Student: Here are the target, a bacterial DUF7669 domain-containing protein, and the starting antibody Fv.

Target: MGAKEEVLAAAKIVIKSRGINEFAVGEVIQYMQKNKTKYKEPTIRSQIVSRCCVNSPKHHDDQYKYFKRIRKNTYKILEF

Starting design: VH: QVQLVQSGAEVKKPGASVKVSCKASGYTFTSAEMHWVRQAPGQGLEWMGEINPSKGFTNYNEKFKSRVTMTRDTSTSTVYMELSSLRSEDTAVYYCARLRVSTGLDLWGQGTTVTVSS VL: DIQMTQSPSSLSASVGDRVTITCRASQGIRDFLAWYQQKPGKAPKLLIYSASKLHTGVPSRFSGSGSGTDFTFTISSLQPEDIATYYCQQDFLLPFTFGQGTKLEIK

How does the antibody sit?

Tutor: Every structure and binding effect here comes from computation, not measurement. Numbering is sequential along each chain, with HC for heavy and LC for light.

HC E33 and E50 form salt bridges with target K76. In CDR-H2, HC F57 lies against target I15, K16, G19, N21 and F80, while HC T58 and N59 hydrogen-bond to the backbone of the target's G19–N21 loop. LC R30, F32 and F92 meet the target's V54–S56 loop, and CDR-L3 runs along its K68–I70 strand. Each variant builds on the baseline, the best design so far.

Student: HC T58 makes backbone hydrogen bonds with target G19 and N21. Any binding benefit from HC T58V?

Tutor: Yes, a predicted benefit, and it becomes the baseline. The bonds remain, so contacts don't explain the gain. Valine's branched shape favors an extended backbone, which may steady the pairing.

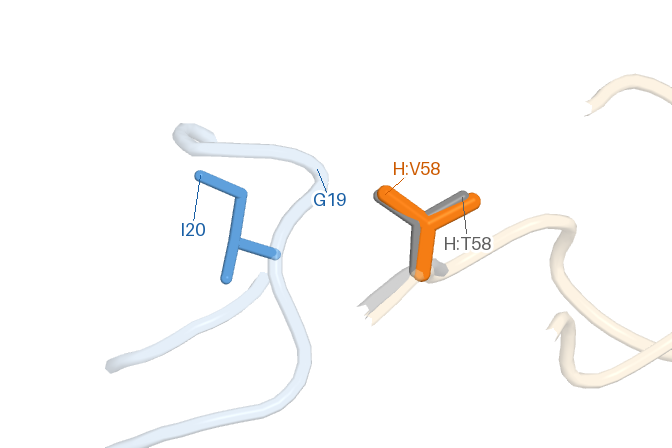
HC T58V beside target G19 and I20, with the old side chain gray, the new one orange and target residues blue. Throughout, dashed lines are the polar contacts of just the one model drawn; the text follows the consensus of the predictions, so the two can differ.

Student: HC G56 only grazes target G19. Is HC G56Y deleterious to binding?

Tutor: Yes, strongly so in the prediction. Tyrosine gains no real contact. Perhaps this turn needs a backbone shape that glycine adopts most easily.

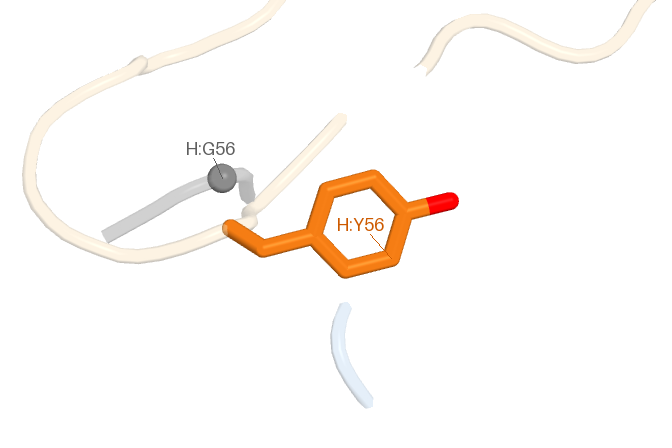
HC G56Y, with no target residue close enough to draw.

Student: HC E33 pairs with target K76. How does HC E33R affect the bound state?

Tutor: It is predicted to be greatly destabilised, and no reliable pose emerges. A positive side chain facing lysine probably turns attraction into repulsion.

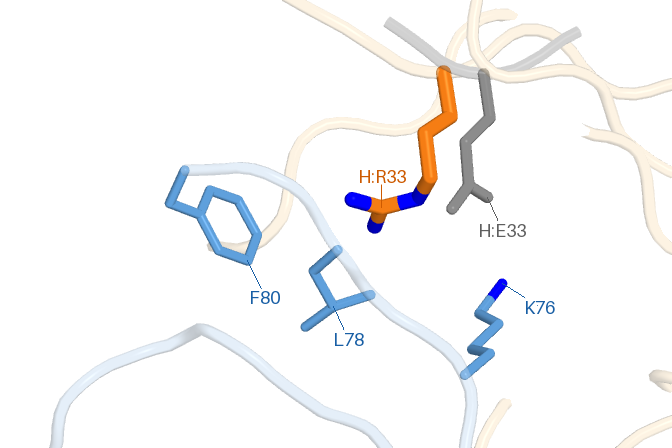
HC E33R with target K76, L78 and F80.

Student: Take HC E33L + LC L94T. Besides E33's salt bridge, this involves LC L94, which rests on target I70 and bonds to its backbone. What outcome is expected?

Tutor: Binding is likely much impaired, again without a dependable pose. Leucine cannot pair with a charge and threonine offers less hydrophobic surface, so either could be responsible.

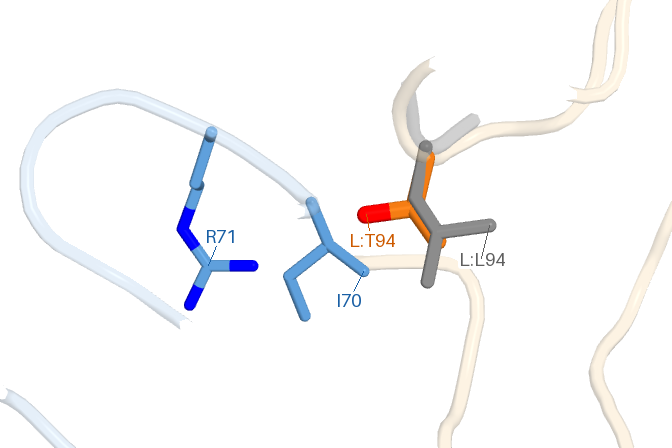
LC L94T with target I70 and R71.

Student: In the baseline, LC R30 hydrogen-bonds to the backbone of target S56. Is LC R30H neutral?

Tutor: No, it's predicted to be very detrimental. Histidine leans on target P57 but loses the bond, perhaps because it lacks arginine's reach.

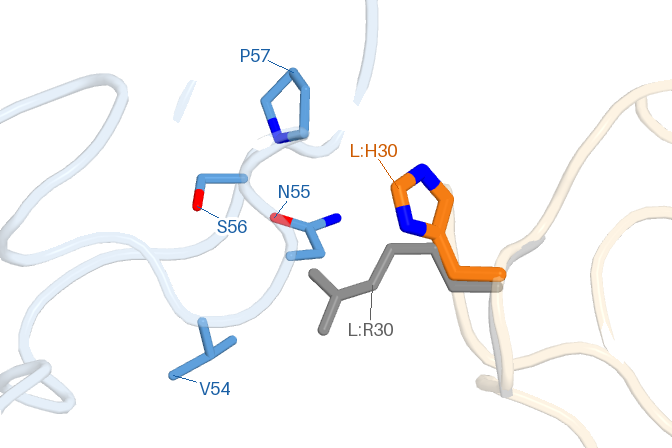
LC R30H with target V54, N55, S56 and P57.

Student: Any benefit from LC R30S, replacing that same bonded arginine?

Tutor: None. It's a predicted liability, though milder than histidine. Serine makes no lasting target contact, which also suggests a long donor is needed.

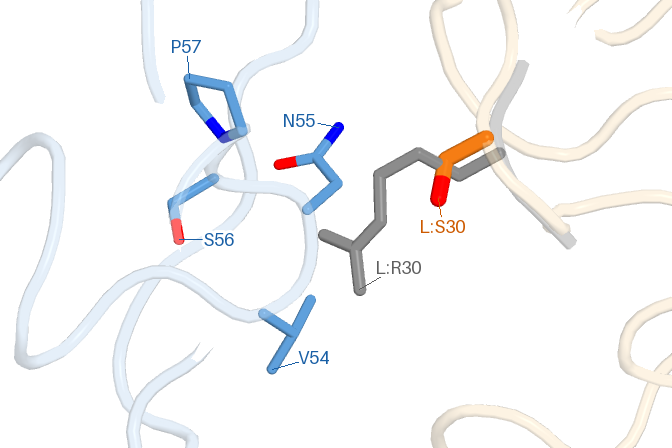
LC R30S with target V54, N55, S56 and P57.

Student: HC N59 touches target N21 and hydrogen-bonds to its backbone. Is HC N59D deleterious?

Tutor: Yes, severely, by prediction. Aspartate gains a salt bridge with target R71 but sits near the negative target E22. HC V58 loses its bond to target N21, and HC E50 its packing on target K76. Repulsion and the missing amide donor probably outweigh the new pair.

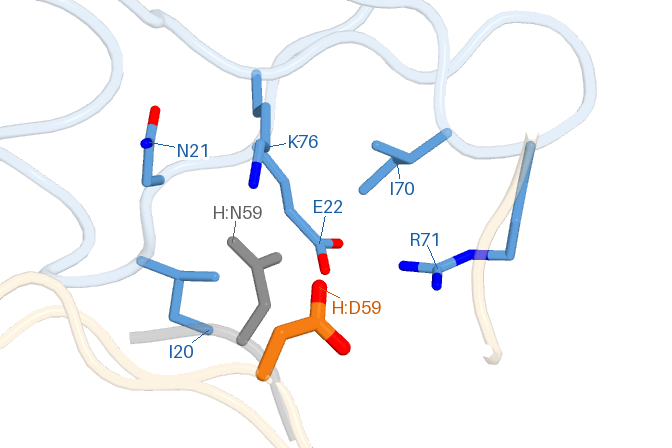
HC N59D with target I20, N21, E22, I70, R71 and K76.

Student: HC E33Q + HC G56A alters the partner of target K76 and the glycine skimming target G19. What happens to the bound state?

Tutor: It is modelled as greatly destabilised. Glutamine keeps a hydrogen bond to target K76 without the charge, and alanine still hardly meets the target. Both positions have looked sensitive, so the blame can't be divided.

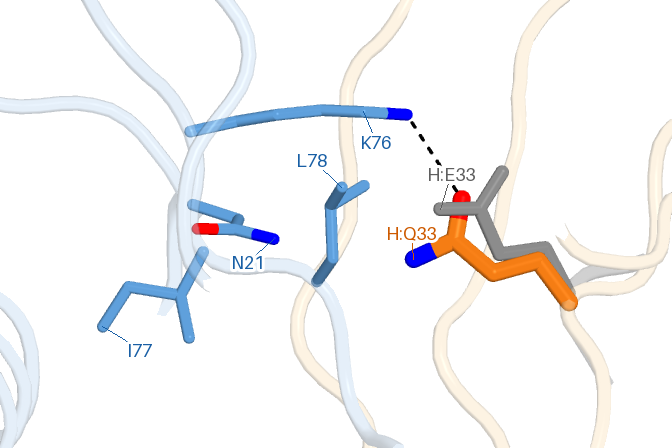
HC E33Q with target N21, K76, I77 and L78.

Student: HC F57 covers the patch around target I15 and F80, and LC R30 bonds to target S56. What is expected of HC F57A + LC R30N?

Tutor: Binding is likely much impaired, with no trustworthy pose. Alanine would uncover the patch, but other replacements of LC R30 hurt on their own, so its share is unknown.

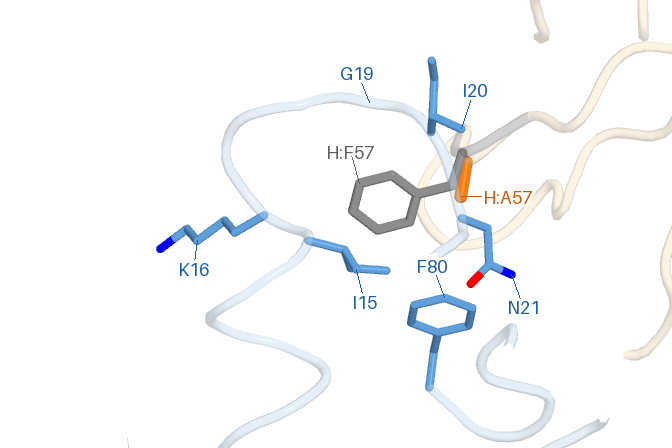
HC F57A, laid onto the baseline's pose, with target I15, K16, G19, I20, N21 and F80.

Student: Is HC F57R neutral, given the ring's contacts with target I15, K16, G19, N21 and F80?

Tutor: Yes, about neutral in the prediction, so the baseline stands. Arginine still lies against target I15 and N21 and adds a salt bridge with target E79. HC K55 also meets that glutamate, while it and HC N52 leave target F80. The new pairing may offset the lost packing.

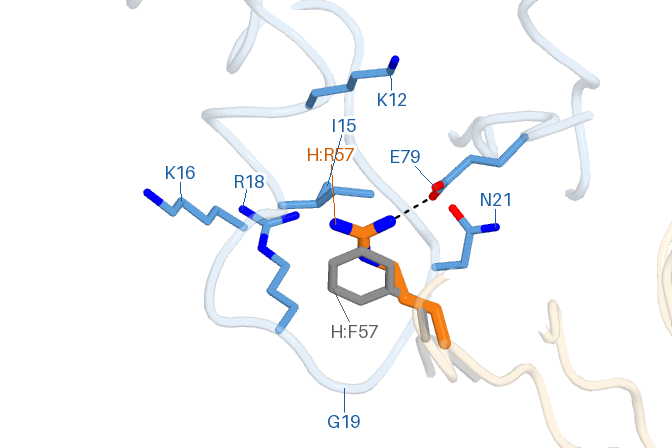
HC F57R with target K12, I15, K16, R18, G19, N21 and E79.

Student: HC K55 rests on target F80, and LC L94 on target I70. Any benefit from HC K55N + LC L94F?

Tutor: Yes, a predicted benefit, and both changes enter the baseline. LC F94 keeps the packing and backbone bond with target I70 and reaches target K76, on which HC E50 stops packing. HC N55 just brushes target F80. The larger ring may fill the interface better, but neither change is isolated.

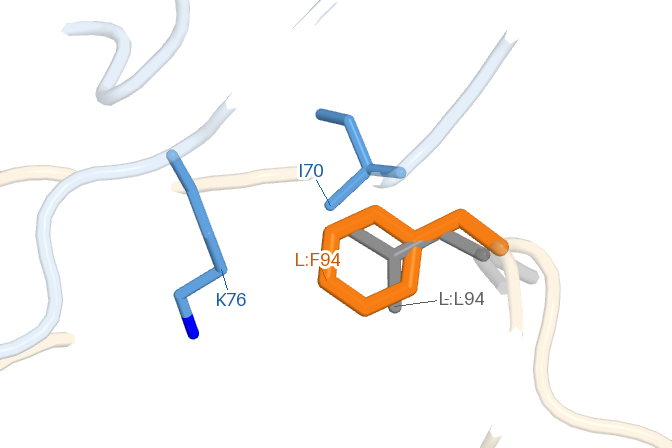
LC L94F with target I70 and K76.

Student: LC F92 lies against target N55 and bonds to it through its own backbone, while LC L93 contacts target R69 and I70. Is LC F92Y + LC L93T deleterious?

Tutor: Yes, the computed loss is large. Tyrosine keeps phenylalanine's contacts, but threonine scarcely reaches the strand, and a baseline hydrogen bond from HC S102 to target K65 disappears. Lost packing at LC 93 is a plausible cause, though tyrosine may contribute.

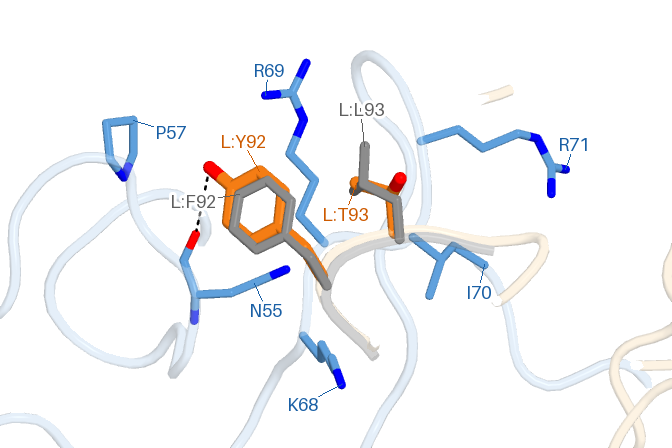
LC F92Y + LC L93T with target N55, P57, K68, R69, I70 and R71.

Student: LC D31 has no persistent target contact. How does LC D31N affect the bound state?

Tutor: It is predicted to be greatly destabilised. Asparagine makes no lasting contact either, yet the pose shifts: HC V58 loses its backbone bonds and HC N59 its packing on target N21. Local contacts don't explain this. The charge might support CDR-L1 or complement a lysine-rich target.

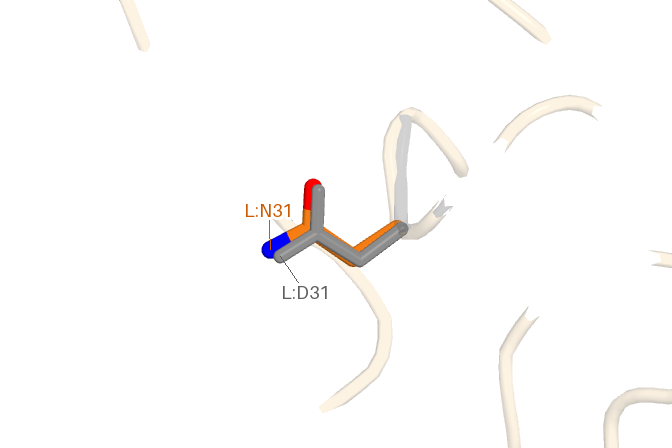
LC D31N, with no target residue close enough to draw.

Student: HC V58 pairs with the backbone of target G19 and N21. What is expected of HC V58Q?

Tutor: Binding is likely much impaired. Those bonds vanish and glutamine only skims target I20. HC F57 gains contact with target I20, while HC N59 stops packing on target N21. Threonine and valine both kept the pairing, suggesting that branching near the backbone holds it in place.

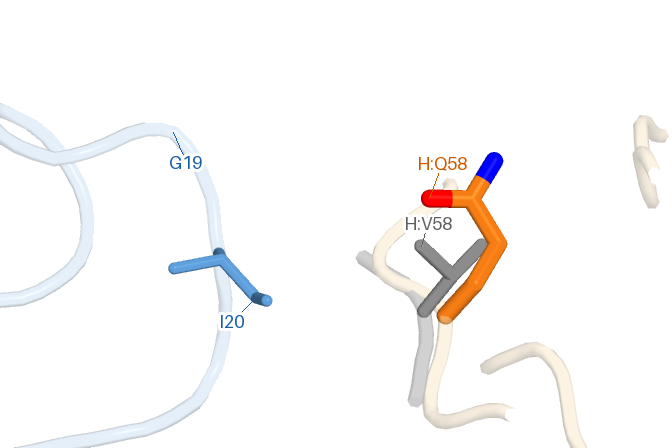
HC V58Q with target G19 and I20.

Student: LC L93 sits against target R69 and I70. Is LC L93F neutral?

Tutor: No, it's predicted to be very detrimental, and the pose becomes uncertain. The rigid ring may be too bulky for the space leucine occupies.

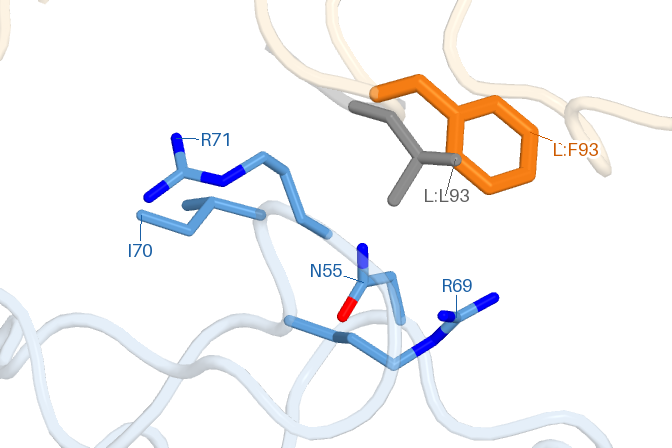
LC L93F, laid onto the baseline's pose, with target N55, R69, I70 and R71.

Student: LC F96 makes only glancing contact with target K68. Any benefit from LC F96Y?

Tutor: Yes, a predicted benefit, and it joins the baseline. Tyrosine hydrogen-bonds to target K68, and LC F32 now packs on that lysine too. The added hydroxyl probably anchors it, outweighing the loss of HC S102's bond to target K65 and LC F94's contact with target K76.

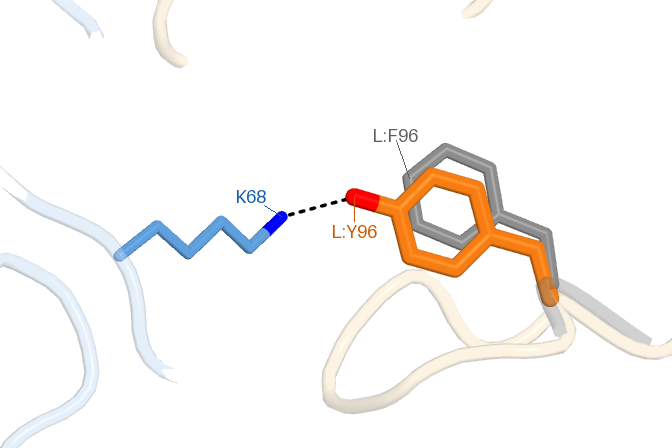
LC F96Y with target K68.

Student: In CDR-H3, HC S102 now only brushes target K65, and HC T103 has no stable contact. Is HC S102K + HC T103S deleterious?

Tutor: No, it's predicted to be roughly neutral, and the baseline stays. Neither new residue engages the target steadily, which may explain the tolerance. LC R30 loses its baseline bond and packing with target H59, at no evident net cost.

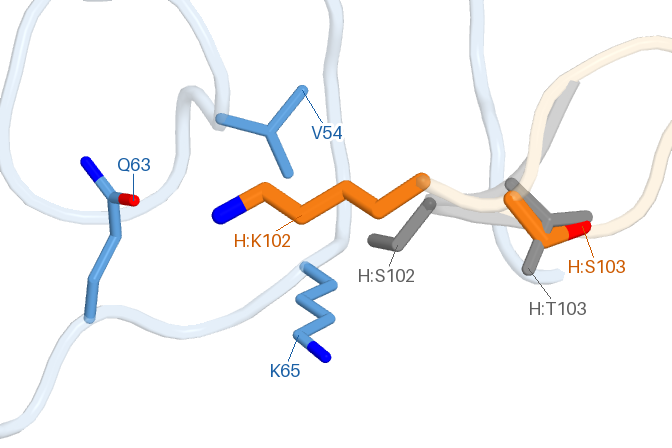
HC S102K + HC T103S with target V54, Q63 and K65.

Student: What does HC S102D do to the bound state, replacing that serine near target K65?

Tutor: It is predicted to be destabilised, so the change is dropped. Yet aspartate packs on target K65 and forms a salt bridge, HC E33 and S54 meet target F80, and HC E50 packs on target K76 again. These gains don't explain the loss; the salt bridge may not repay the cost of shedding water.

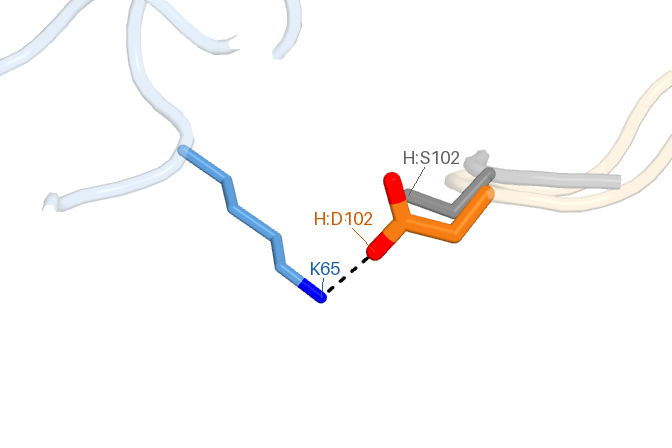
HC S102D with target K65.

Student: Which design is best overall?

Tutor: The one with HC K55N + HC T58V + LC L94F + LC F96Y. It is predicted to bind far better than the start, with a confidently modelled interface.

Final design: VH: QVQLVQSGAEVKKPGASVKVSCKASGYTFTSAEMHWVRQAPGQGLEWMGEINPSNGFVNYNEKFKSRVTMTRDTSTSTVYMELSSLRSEDTAVYYCARLRVSTGLDLWGQGTTVTVSS VL: DIQMTQSPSSLSASVGDRVTITCRASQGIRDFLAWYQQKPGKAPKLLIYSASKLHTGVPSRFSGSGSGTDFTFTISSLQPEDIATYYCQQDFLFPYTFGQGTKLEIK

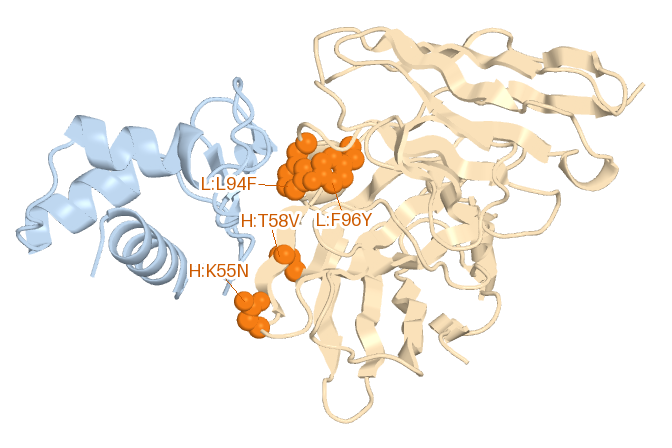
The final complex, target pale blue and binder pale orange, with side chains that differ from the start as orange spheres.

Student: What does this target want from a binder?

Tutor: The predictions favor acidic partners for target K76, especially at HC 33, with HC E50 alongside. Along the target's G19–N21 loop they favor glycine at HC 56, a large side chain at HC 57, valine at HC 58 and a neutral amide at HC 59.

On the light chain, they favor arginine at LC 30 for the target's V54–S56 backbone and aspartate at LC 31, with phenylalanines retained at LC 32 and 92 against target N55. The target's K68–I70 strand suits leucine at LC 93, tyrosine at LC 96 and apparently phenylalanine at LC 94.

They disfavor a positive charge at HC 33, aspartate at HC 59 or 102, glutamine at HC 58, shorter residues at LC 30, and rings at HC 56 or LC 93. A new salt bridge alone does not ensure better predicted binding, and a residue that hardly touches the target can still matter.